# Side-chain replacements in a nanobody against a spider protein

The target was the saccharopine dehydrogenase NADP binding domain-containing protein from Araneoidea, possibly a single domain of it.

Target sequence: MREFDIIIFGASGLTGRYAIEELSHCVNKPPGIKWAIAGRNIEKLKSALTSVQEYLPQGIDIRNIPIIKADTQDPSSVHKMCKRTRLLLNCVGPIFHSDFDSKMMYDDVIK

Starting nanobody, numbered sequentially along its chain: EVQLVESGGGLVQAGGSLRLSCAASGSDSIILLWGWYRQAPGKQRVVVASIVLFKFKSYSNSVKGRFTISRDNAKNTVYLQMNSLKPEDTAVYYCWLLLLGEPDYWGQGTQVTVSS

Computed backbone of the complex, before any changes:
Amino acid sequence: MREFDIIIFGASGLTGRYAIEELSHCVNKPPGIKWAIAGRNIEKLKSALTSVQEYLPQGIDIRNIPIIKADTQDPSSVHKMCKRTRLLLNCVGPIFHSDFDSKMMYDDVIK
Amino acid sequence: EVQLVESGGGLVQAGGSLRLSCAASGSDSIILLWGWYRQAPGKQRVVVASIVLFKFKSYSNSVKGRFTISRDNAKNTVYLQMNSLKPEDTAVYYCWLLLLGEPDYWGQGTQVTVSS
Repeated sequence: MREFDIIIFGASGLTGRYAIEELSHCVNKPPGIKWAIAGRNIEKLKSALTSVQEYLPQGIDIRNIPIIKADTQDPSSVHKMCKRTRLLLNCVGPIFHSDFDSKMMYDDVIK
Repeated sequence: EVQLVESGGGLVQAGGSLRLSCAASGSDSIILLWGWYRQAPGKQRVVVASIVLFKFKSYSNSVKGRFTISRDNAKNTVYLQMNSLKPEDTAVYYCWLLLLGEPDYWGQGTQVTVSS
């Protein structure tokens, strides 16, 4: 059993903030989803959680969601992140929209 | 016990269309990912399209703009609309389901053959 069900990678950008908002509505359904956000800039990730929090209904609190530092320019950091989750939502630039990097997501699912 | 029932495959001429369906039953768990893989003869199984959490759609570059993944929550079914089919799309297409708190589930596969 991996530590997380879902990690949102690249969560501080526009697509990533949208993913945070959508996932936040899903986590209160039983059973609860274990999730985290990830990216290269911890302070931007904290800001993304705070910003999205303002749009969430009362009873949903995402301020304590774990934050993971991972950078595509440091492949070891990305690999370690992928090992901690069943599913990686890749929101880093065009990769999210063009073709899920099956290596990043599916190596973790298969492995 | 989760069961996946795939349908909609077949033989079609290049330029044609097919719609694949995959119906799920046997679990009330949250669906983390629902999607389609394909395996061409002599090749490894590769991702075609997926939906994460009913919302986030992803497509491989080779099918982008031609294939559309969708879901009907009332029927608990995922679809793959395949347009402008090419001989290179010939493969066995597998439905793939990832549920919260359960292992992965795979369909038995449905053959798609595109003739020139």

All structures and binding outcomes here were computed, and none was measured.

## Candidate 1

With K55→D in CDR2 and L100→V in CDR3, the nanobody scored above the starting design and became the incumbent. The smaller valine kept leucine's contacts with target D5, P31 and I33. Binder K55 had rested against target E22, whereas aspartate put a like charge near it, normally a liability. The pose shifted, but the contacts did not explain the gain, and neither replacement could be credited alone.

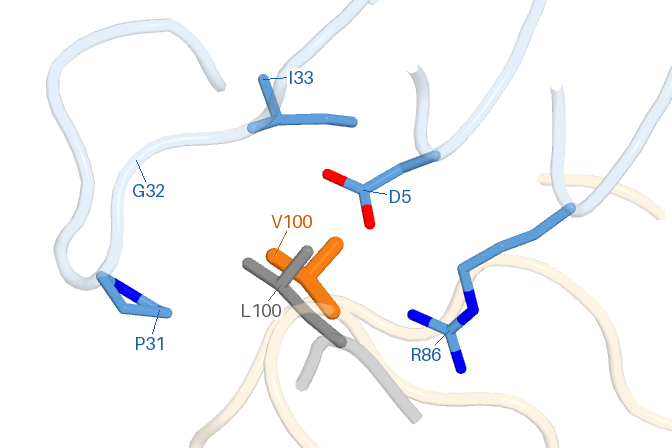
L100→V beside target D5, P31, I33 and R86, with the old side chain gray, the new one orange and target residues blue. In every panel, a dashed line is a polar contact in that particular model; the description keeps to bonds found in a majority of the models.

## Candidate 2

Y59→F in CDR2 scored about level with the incumbent and was not kept. Neither ring touched the target consistently, which suggested that the tyrosine hydroxyl contributed little. Binder V100 lost its contact with target D5 at no evident cost.

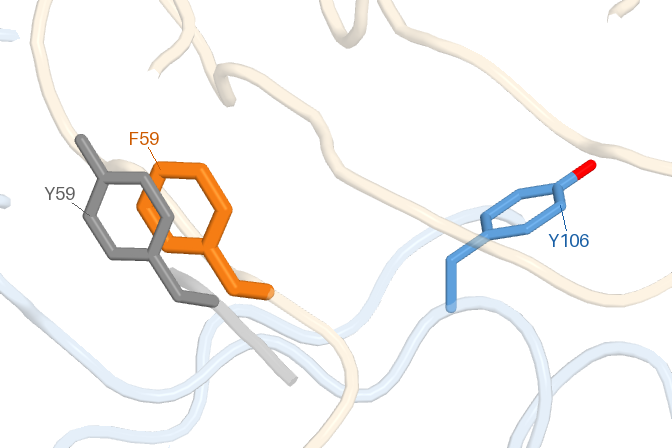
Y59→F, shown with target Y106.

## Candidate 3

Pairing F54→K in CDR2 with L98→R in CDR3 left the score essentially unchanged, so the incumbent stayed. Binder position 54 exchanged packing on target C26 for packing on E22 and a hydrogen bond to it from its own backbone. Binder R98 still lay against target R86, as leucine had, and hydrogen-bonded to the backbones of R86 and D99, but it brought two positive charges together. In the shifted pose, the binder reached target H97 while losing contacts with I6 and L89. Gains and losses may have cancelled.

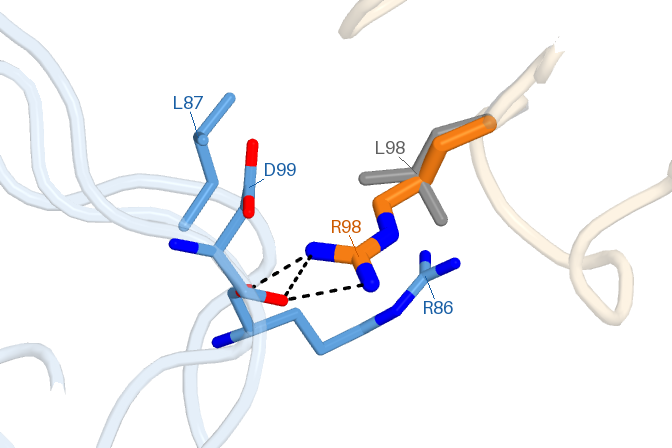
L98→R with target R86, L87 and D99.

## Candidate 4

F54→K alone was superior by the score and became the new incumbent. Position 54 again left target C26 and formed a backbone hydrogen bond to E22. As the pose adjusted, binder L53 also settled against E22, while binder F56 lost that contact and V100 lost target D5.

Lysine suited an acidic neighbourhood, but the bond came from the main chain, so a better-seated loop was a plausible cause. The comparison also implied that L98→R had offset this benefit in candidate 3.

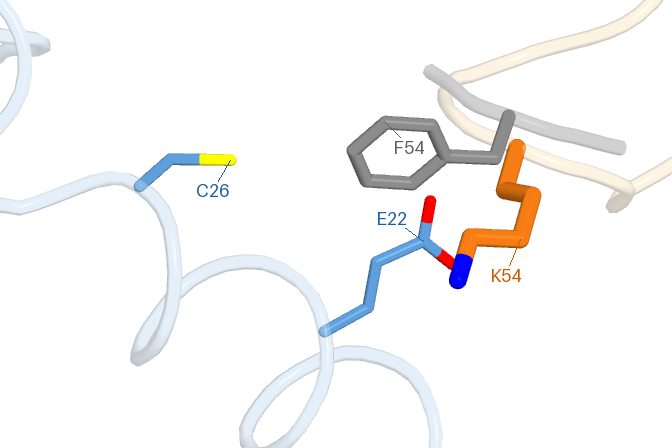
F54→K with target E22 and C26.

## Candidate 5

A candidate carrying L33→G in CDR1 and L98→Q in CDR3 was expected to be a weaker binder than the incumbent and was dropped. Both leucines had packed against target L87. Glycine gave up that contact, while glutamine stayed against target R86 and L87 and added a hydrogen bond to the backbone of D5. Binder L99 lost its backbone bond to target R86. That loss or the thinner hydrophobic cover on L87 may have outweighed the new bond.

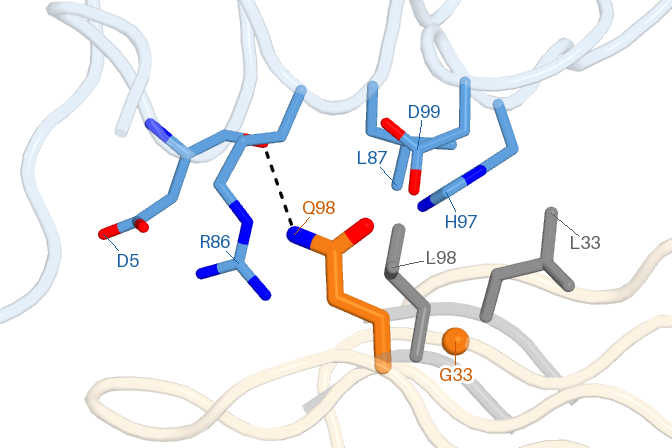
L98→Q and L33→G with target D5, R86 and L87.

## Candidate 6

S58→Y in CDR2 together with L98→N in CDR3 scored below the incumbent and was set aside. In a shifted pose, tyrosine reached target P94, where serine had made no lasting contact. The short, polar asparagine only grazed target R86 and H97, giving up leucine's packing on R86 and L87. Lost packing was a reasonable suspect, though the two replacements were not separated.

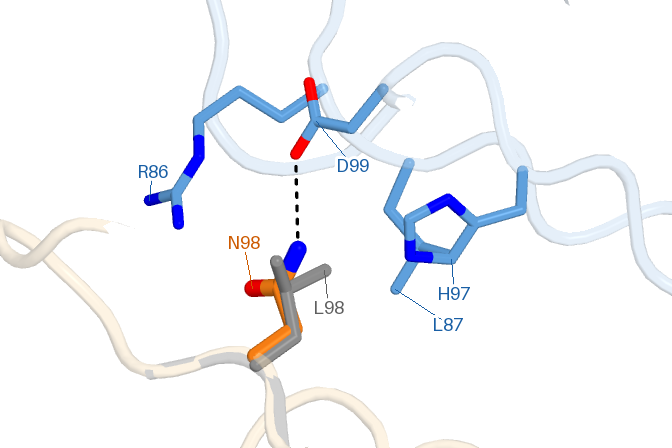
L98→N with target R86, L87 and H97.

## Candidate 7

F56→A in CDR2 was inferior by the score, and the incumbent remained. The phenylalanine had covered target T15, Y18 and A19 on a helix and L89 on a strand. Alanine's methyl group held none of these. The pose moved and binder V52 picked up target M105, evidently too little compensation. This single replacement pointed to the ring as a hydrophobic anchor.

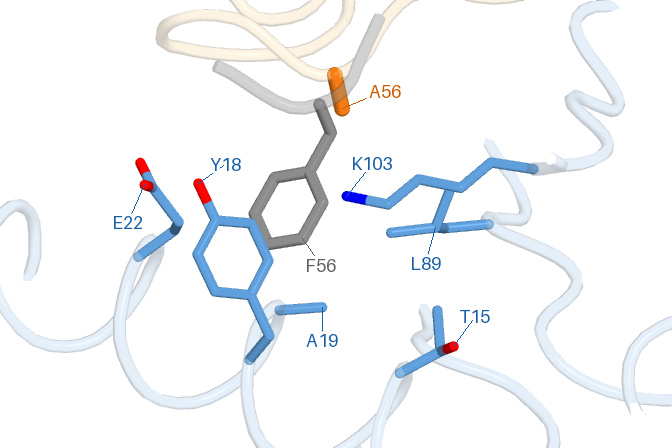
F56→A with target T15, Y18, A19 and L89.

## Candidate 8

The score hardly moved with I30→V in CDR1 and G101→Q in CDR3, and neither was carried forward. Valine kept isoleucine's contact with target C26 but lost K29. Glycine had only brushed the target, whereas glutamine hydrogen-bonded to target D5 through both backbone and side chain and lay against P31 and K34. However, binder L32 and L53 both slipped off target I6 as the pose changed. The new polar contacts may merely have balanced the lost nonpolar ones.

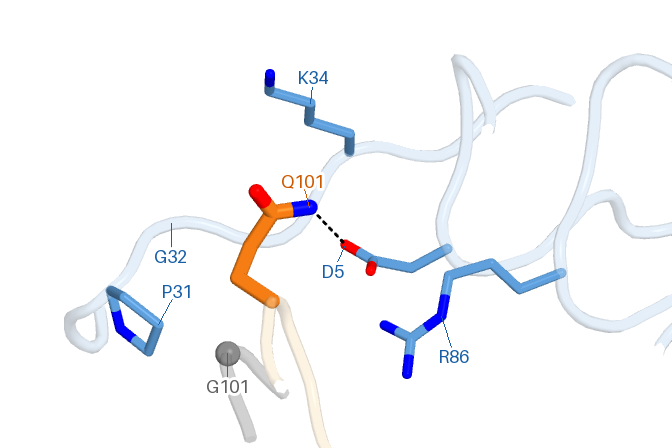
G101→Q with target D5, P31 and K34.

## Candidate 9

Combining L53→Y in CDR2 with G101→L in CDR3 gave a candidate that scored far below the incumbent and was discarded. Binder L53 had fitted against target I6, E22 and L23. Tyrosine kept the latter two and reached C26 and I33, but lost I6. The leucine at 101 rested on target P31.

The pose shifted, giving CDR1 new contacts with target P31 and I33, while binder K54 lost its bond to E22 and V100 lost target I33. Added bulk at either position may have displaced the loops.

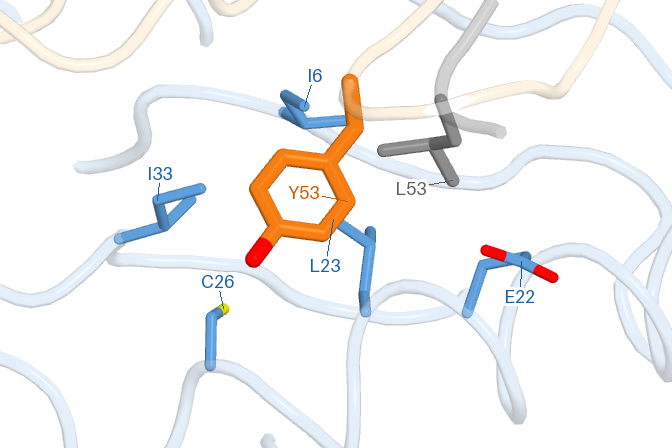
L53→Y with target I6, E22, L23, C26 and I33.

## Candidate 10

With S58→R and Y59→F in CDR2, the nanobody was expected to be a stronger binder, and it took over as the incumbent. In an adjusted pose, the long arginine hydrogen-bonded to the backbone of target N90, which serine had not reached. Binder F59, like the tyrosine, had no persistent partner. Since Y59→F alone had been neutral in candidate 2, arginine was the likelier source of the gain, although that comparison involved an earlier incumbent.

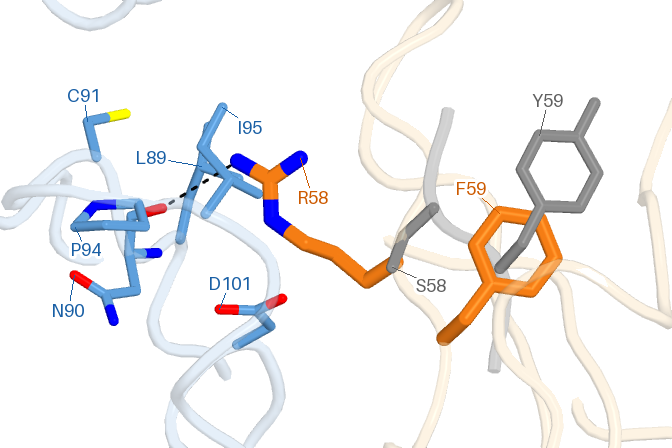
S58→R and Y59→F with target L89, N90, C91 and D101.

## Candidate 11

The CDR2 pair L53→N and F59→R proved far inferior by the score and was not retained. Asparagine hydrogen-bonded to target E22 but abandoned leucine's packing on I6, E22 and L23. Arginine gave the previously unengaged position 59 a salt bridge with target D101.

In the altered pose, binder F56 gained target C91, but binder L32 left I6, V52 left L89, and K54 lost its bond to E22. The new polar pairs apparently could not make up for the disrupted packing.

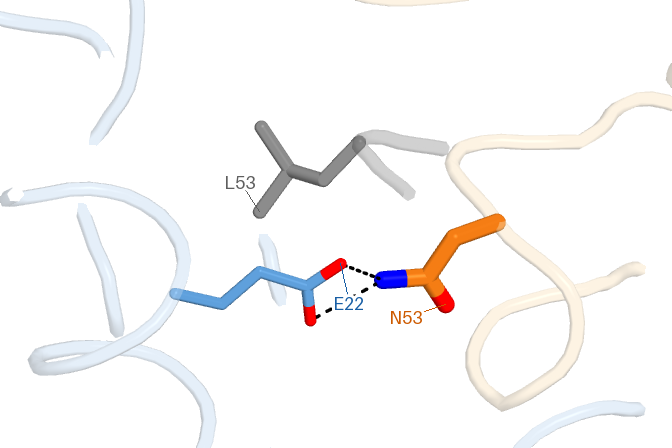
L53→N beside target E22, with the old binder laid onto the new pose.

## Candidate 12

F56→L in CDR2 plus V100→I in CDR3 scored far below the incumbent, which stayed in place. Isoleucine touched target P31 and I33 just as valine had. Leucine kept target Y18 and A19 but lost the ring's contacts with T15 and L89. The pose shifted, with binder L53 leaving target I6 and binder W106 meeting target F100. Read alongside candidate 7, this suggested that position 56 needed a ring's breadth as well as hydrophobicity, though V100→I may have contributed.

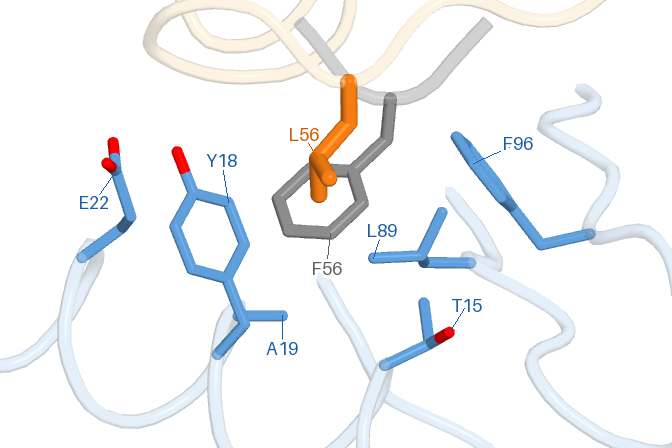
F56→L with target T15, Y18, A19 and L89.

## Candidate 13

R58→P in CDR2 was expected to make a weaker binder and was dropped. Proline could not donate arginine's hydrogen bond to the backbone of target N90 and lay against target M104 instead. As the pose moved, binder K54 gained packing on target E22, but L32 lost target I6 and V52 lost L89. The result supported a role for arginine, although proline's rigid backbone could also have distorted the loop.

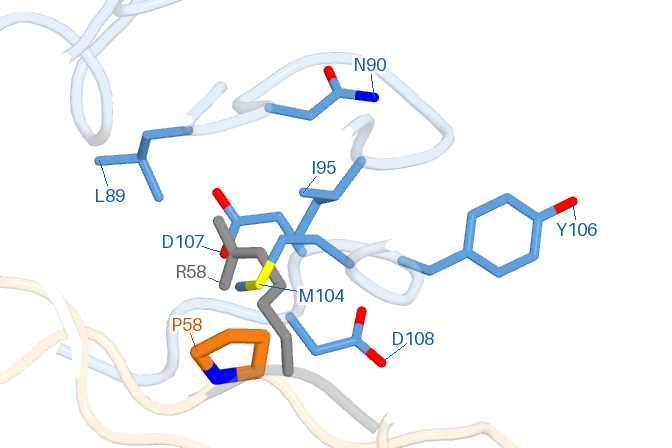
R58→P with target L89, N90 and M104.

## Candidate 14

Making S50→W and R58→I in CDR2 left the candidate far inferior by the score, and the incumbent stood. Serine had no regular target contact, and the large tryptophan only skimmed target M104. Isoleucine traded the bond to target N90 for packing on target F100 and K103. The shifted pose also separated binder L32 from target I6 and V52 from L89, and broke the salt bridge between binder D104 and target R86. The new hydrophobic surface seemed a poor exchange for these contacts.

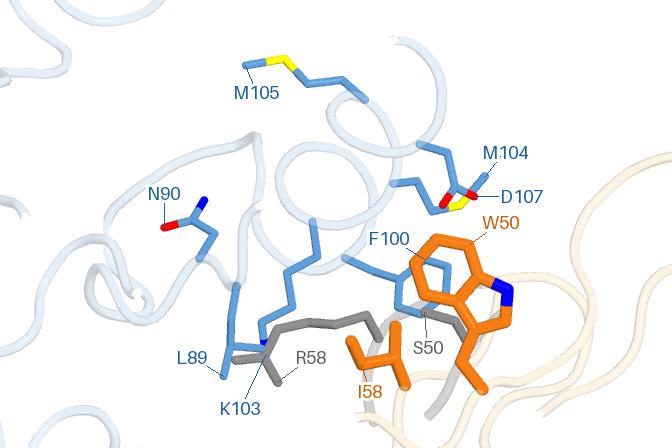
R58→I and S50→W with target N90, F100, K103 and M104.

## Candidate 15

L32→Y in CDR1 scored below the incumbent and was not adopted. Leucine had packed against target D5 and I6. Tyrosine hydrogen-bonded to target D5 and R86 and touched I33 and L87, but left I6. With the change in pose, binder L53 also lost target I6, and binder D104 lost its salt bridge to R86. The larger residue probably enriched its own contacts at the expense of others.

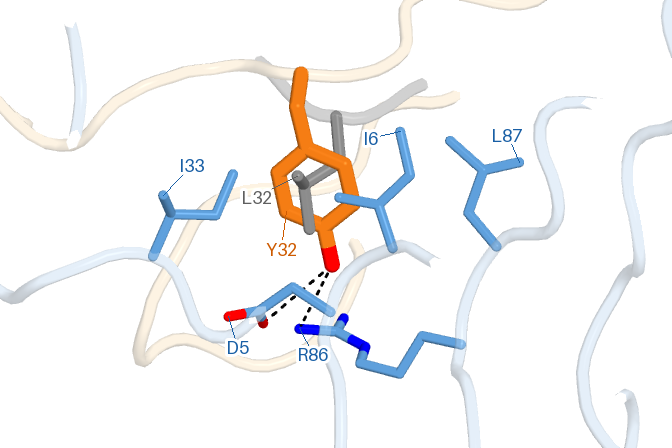
L32→Y with target D5, I6, I33, R86 and L87.

## Candidate 16

The CDR2 replacements K54→Q and F56→N produced a candidate expected to be a much weaker binder, and it was discarded. Glutamine preserved the backbone bond to target E22, which therefore did not require lysine. Asparagine hydrogen-bonded to E22 and still touched target L89, but lost T15, Y18 and A19. Binder L32 gained target I33 in the shifted pose. Removing the ring was the likeliest cause, given candidate 7, although losing lysine's charge may also have mattered.

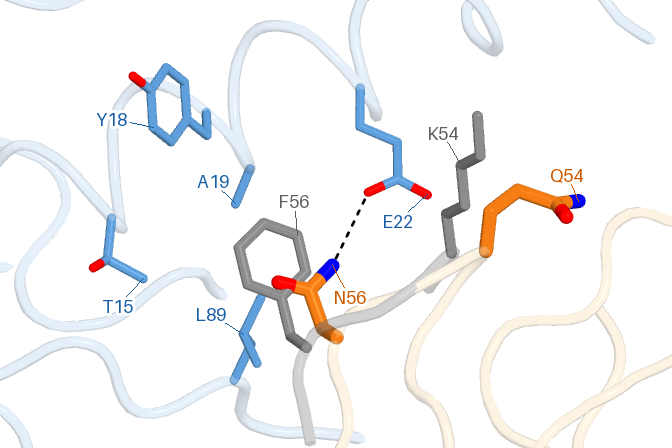
F56→N and K54→Q with target T15, Y18, A19, E22 and L89.

## The resulting nanobody

Candidate 10 was the best design overall, carrying F54→K, K55→D, S58→R, Y59→F and L100→V. It scored far above the starting design, and its interface was predicted with confidence.

Final sequence: EVQLVESGGGLVQAGGSLRLSCAASGSDSIILLWGWYRQAPGKQRVVVASIVLKDFKRFSNSVKGRFTISRDNAKNTVYLQMNSLKPEDTAVYYCWLLLVGEPDYWGQGTQVTVSS

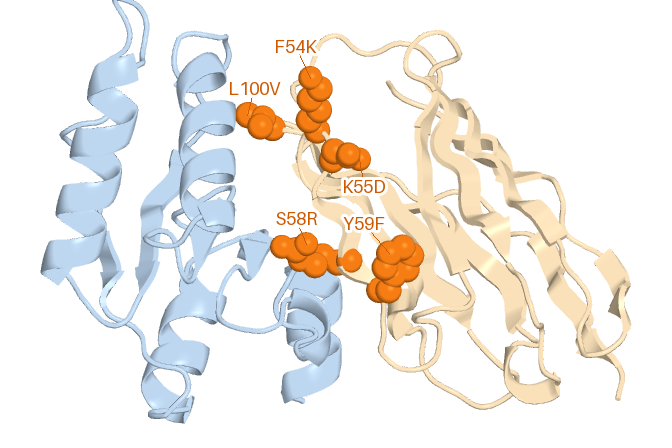
The whole final complex, with the target pale blue, the binder pale orange and side chains that differ from the start as orange spheres.

## What the predictions favored

The predictions favored a hydrophobic centre built from well-fitted side chains. Binder F56 spanned target T15, Y18, A19 and L89, and every candidate without that ring scored lower. Leucines were preferred at binder positions 32 and 53, against target I6, and at 33 and 98, against target L87. The evidence for 33, 53 and 98 came from paired replacements and was less direct. Binder V52 on target L89 and V100 on P31 and I33 extended this nonpolar surface.

Around it, the models favored lysine at binder position 54, with its backbone bonded to target E22, and a long hydrogen-bond donor, arginine, at 58 to reach the backbone of target N90. Target R86 was held by the backbones of binder L99 and E102 and by a salt bridge from binder D104. Binder position 59 tolerated either tyrosine or phenylalanine.

The changes to avoid, on these predictions, were shrinking the ring at binder position 56, putting tyrosine at 32 or 53, removing arginine from 58, and placing a positive charge at 98 beside target R86. New hydrogen bonds or salt bridges brought no net gain when they displaced the packing on target I6 or the helix bearing Y18 and A19.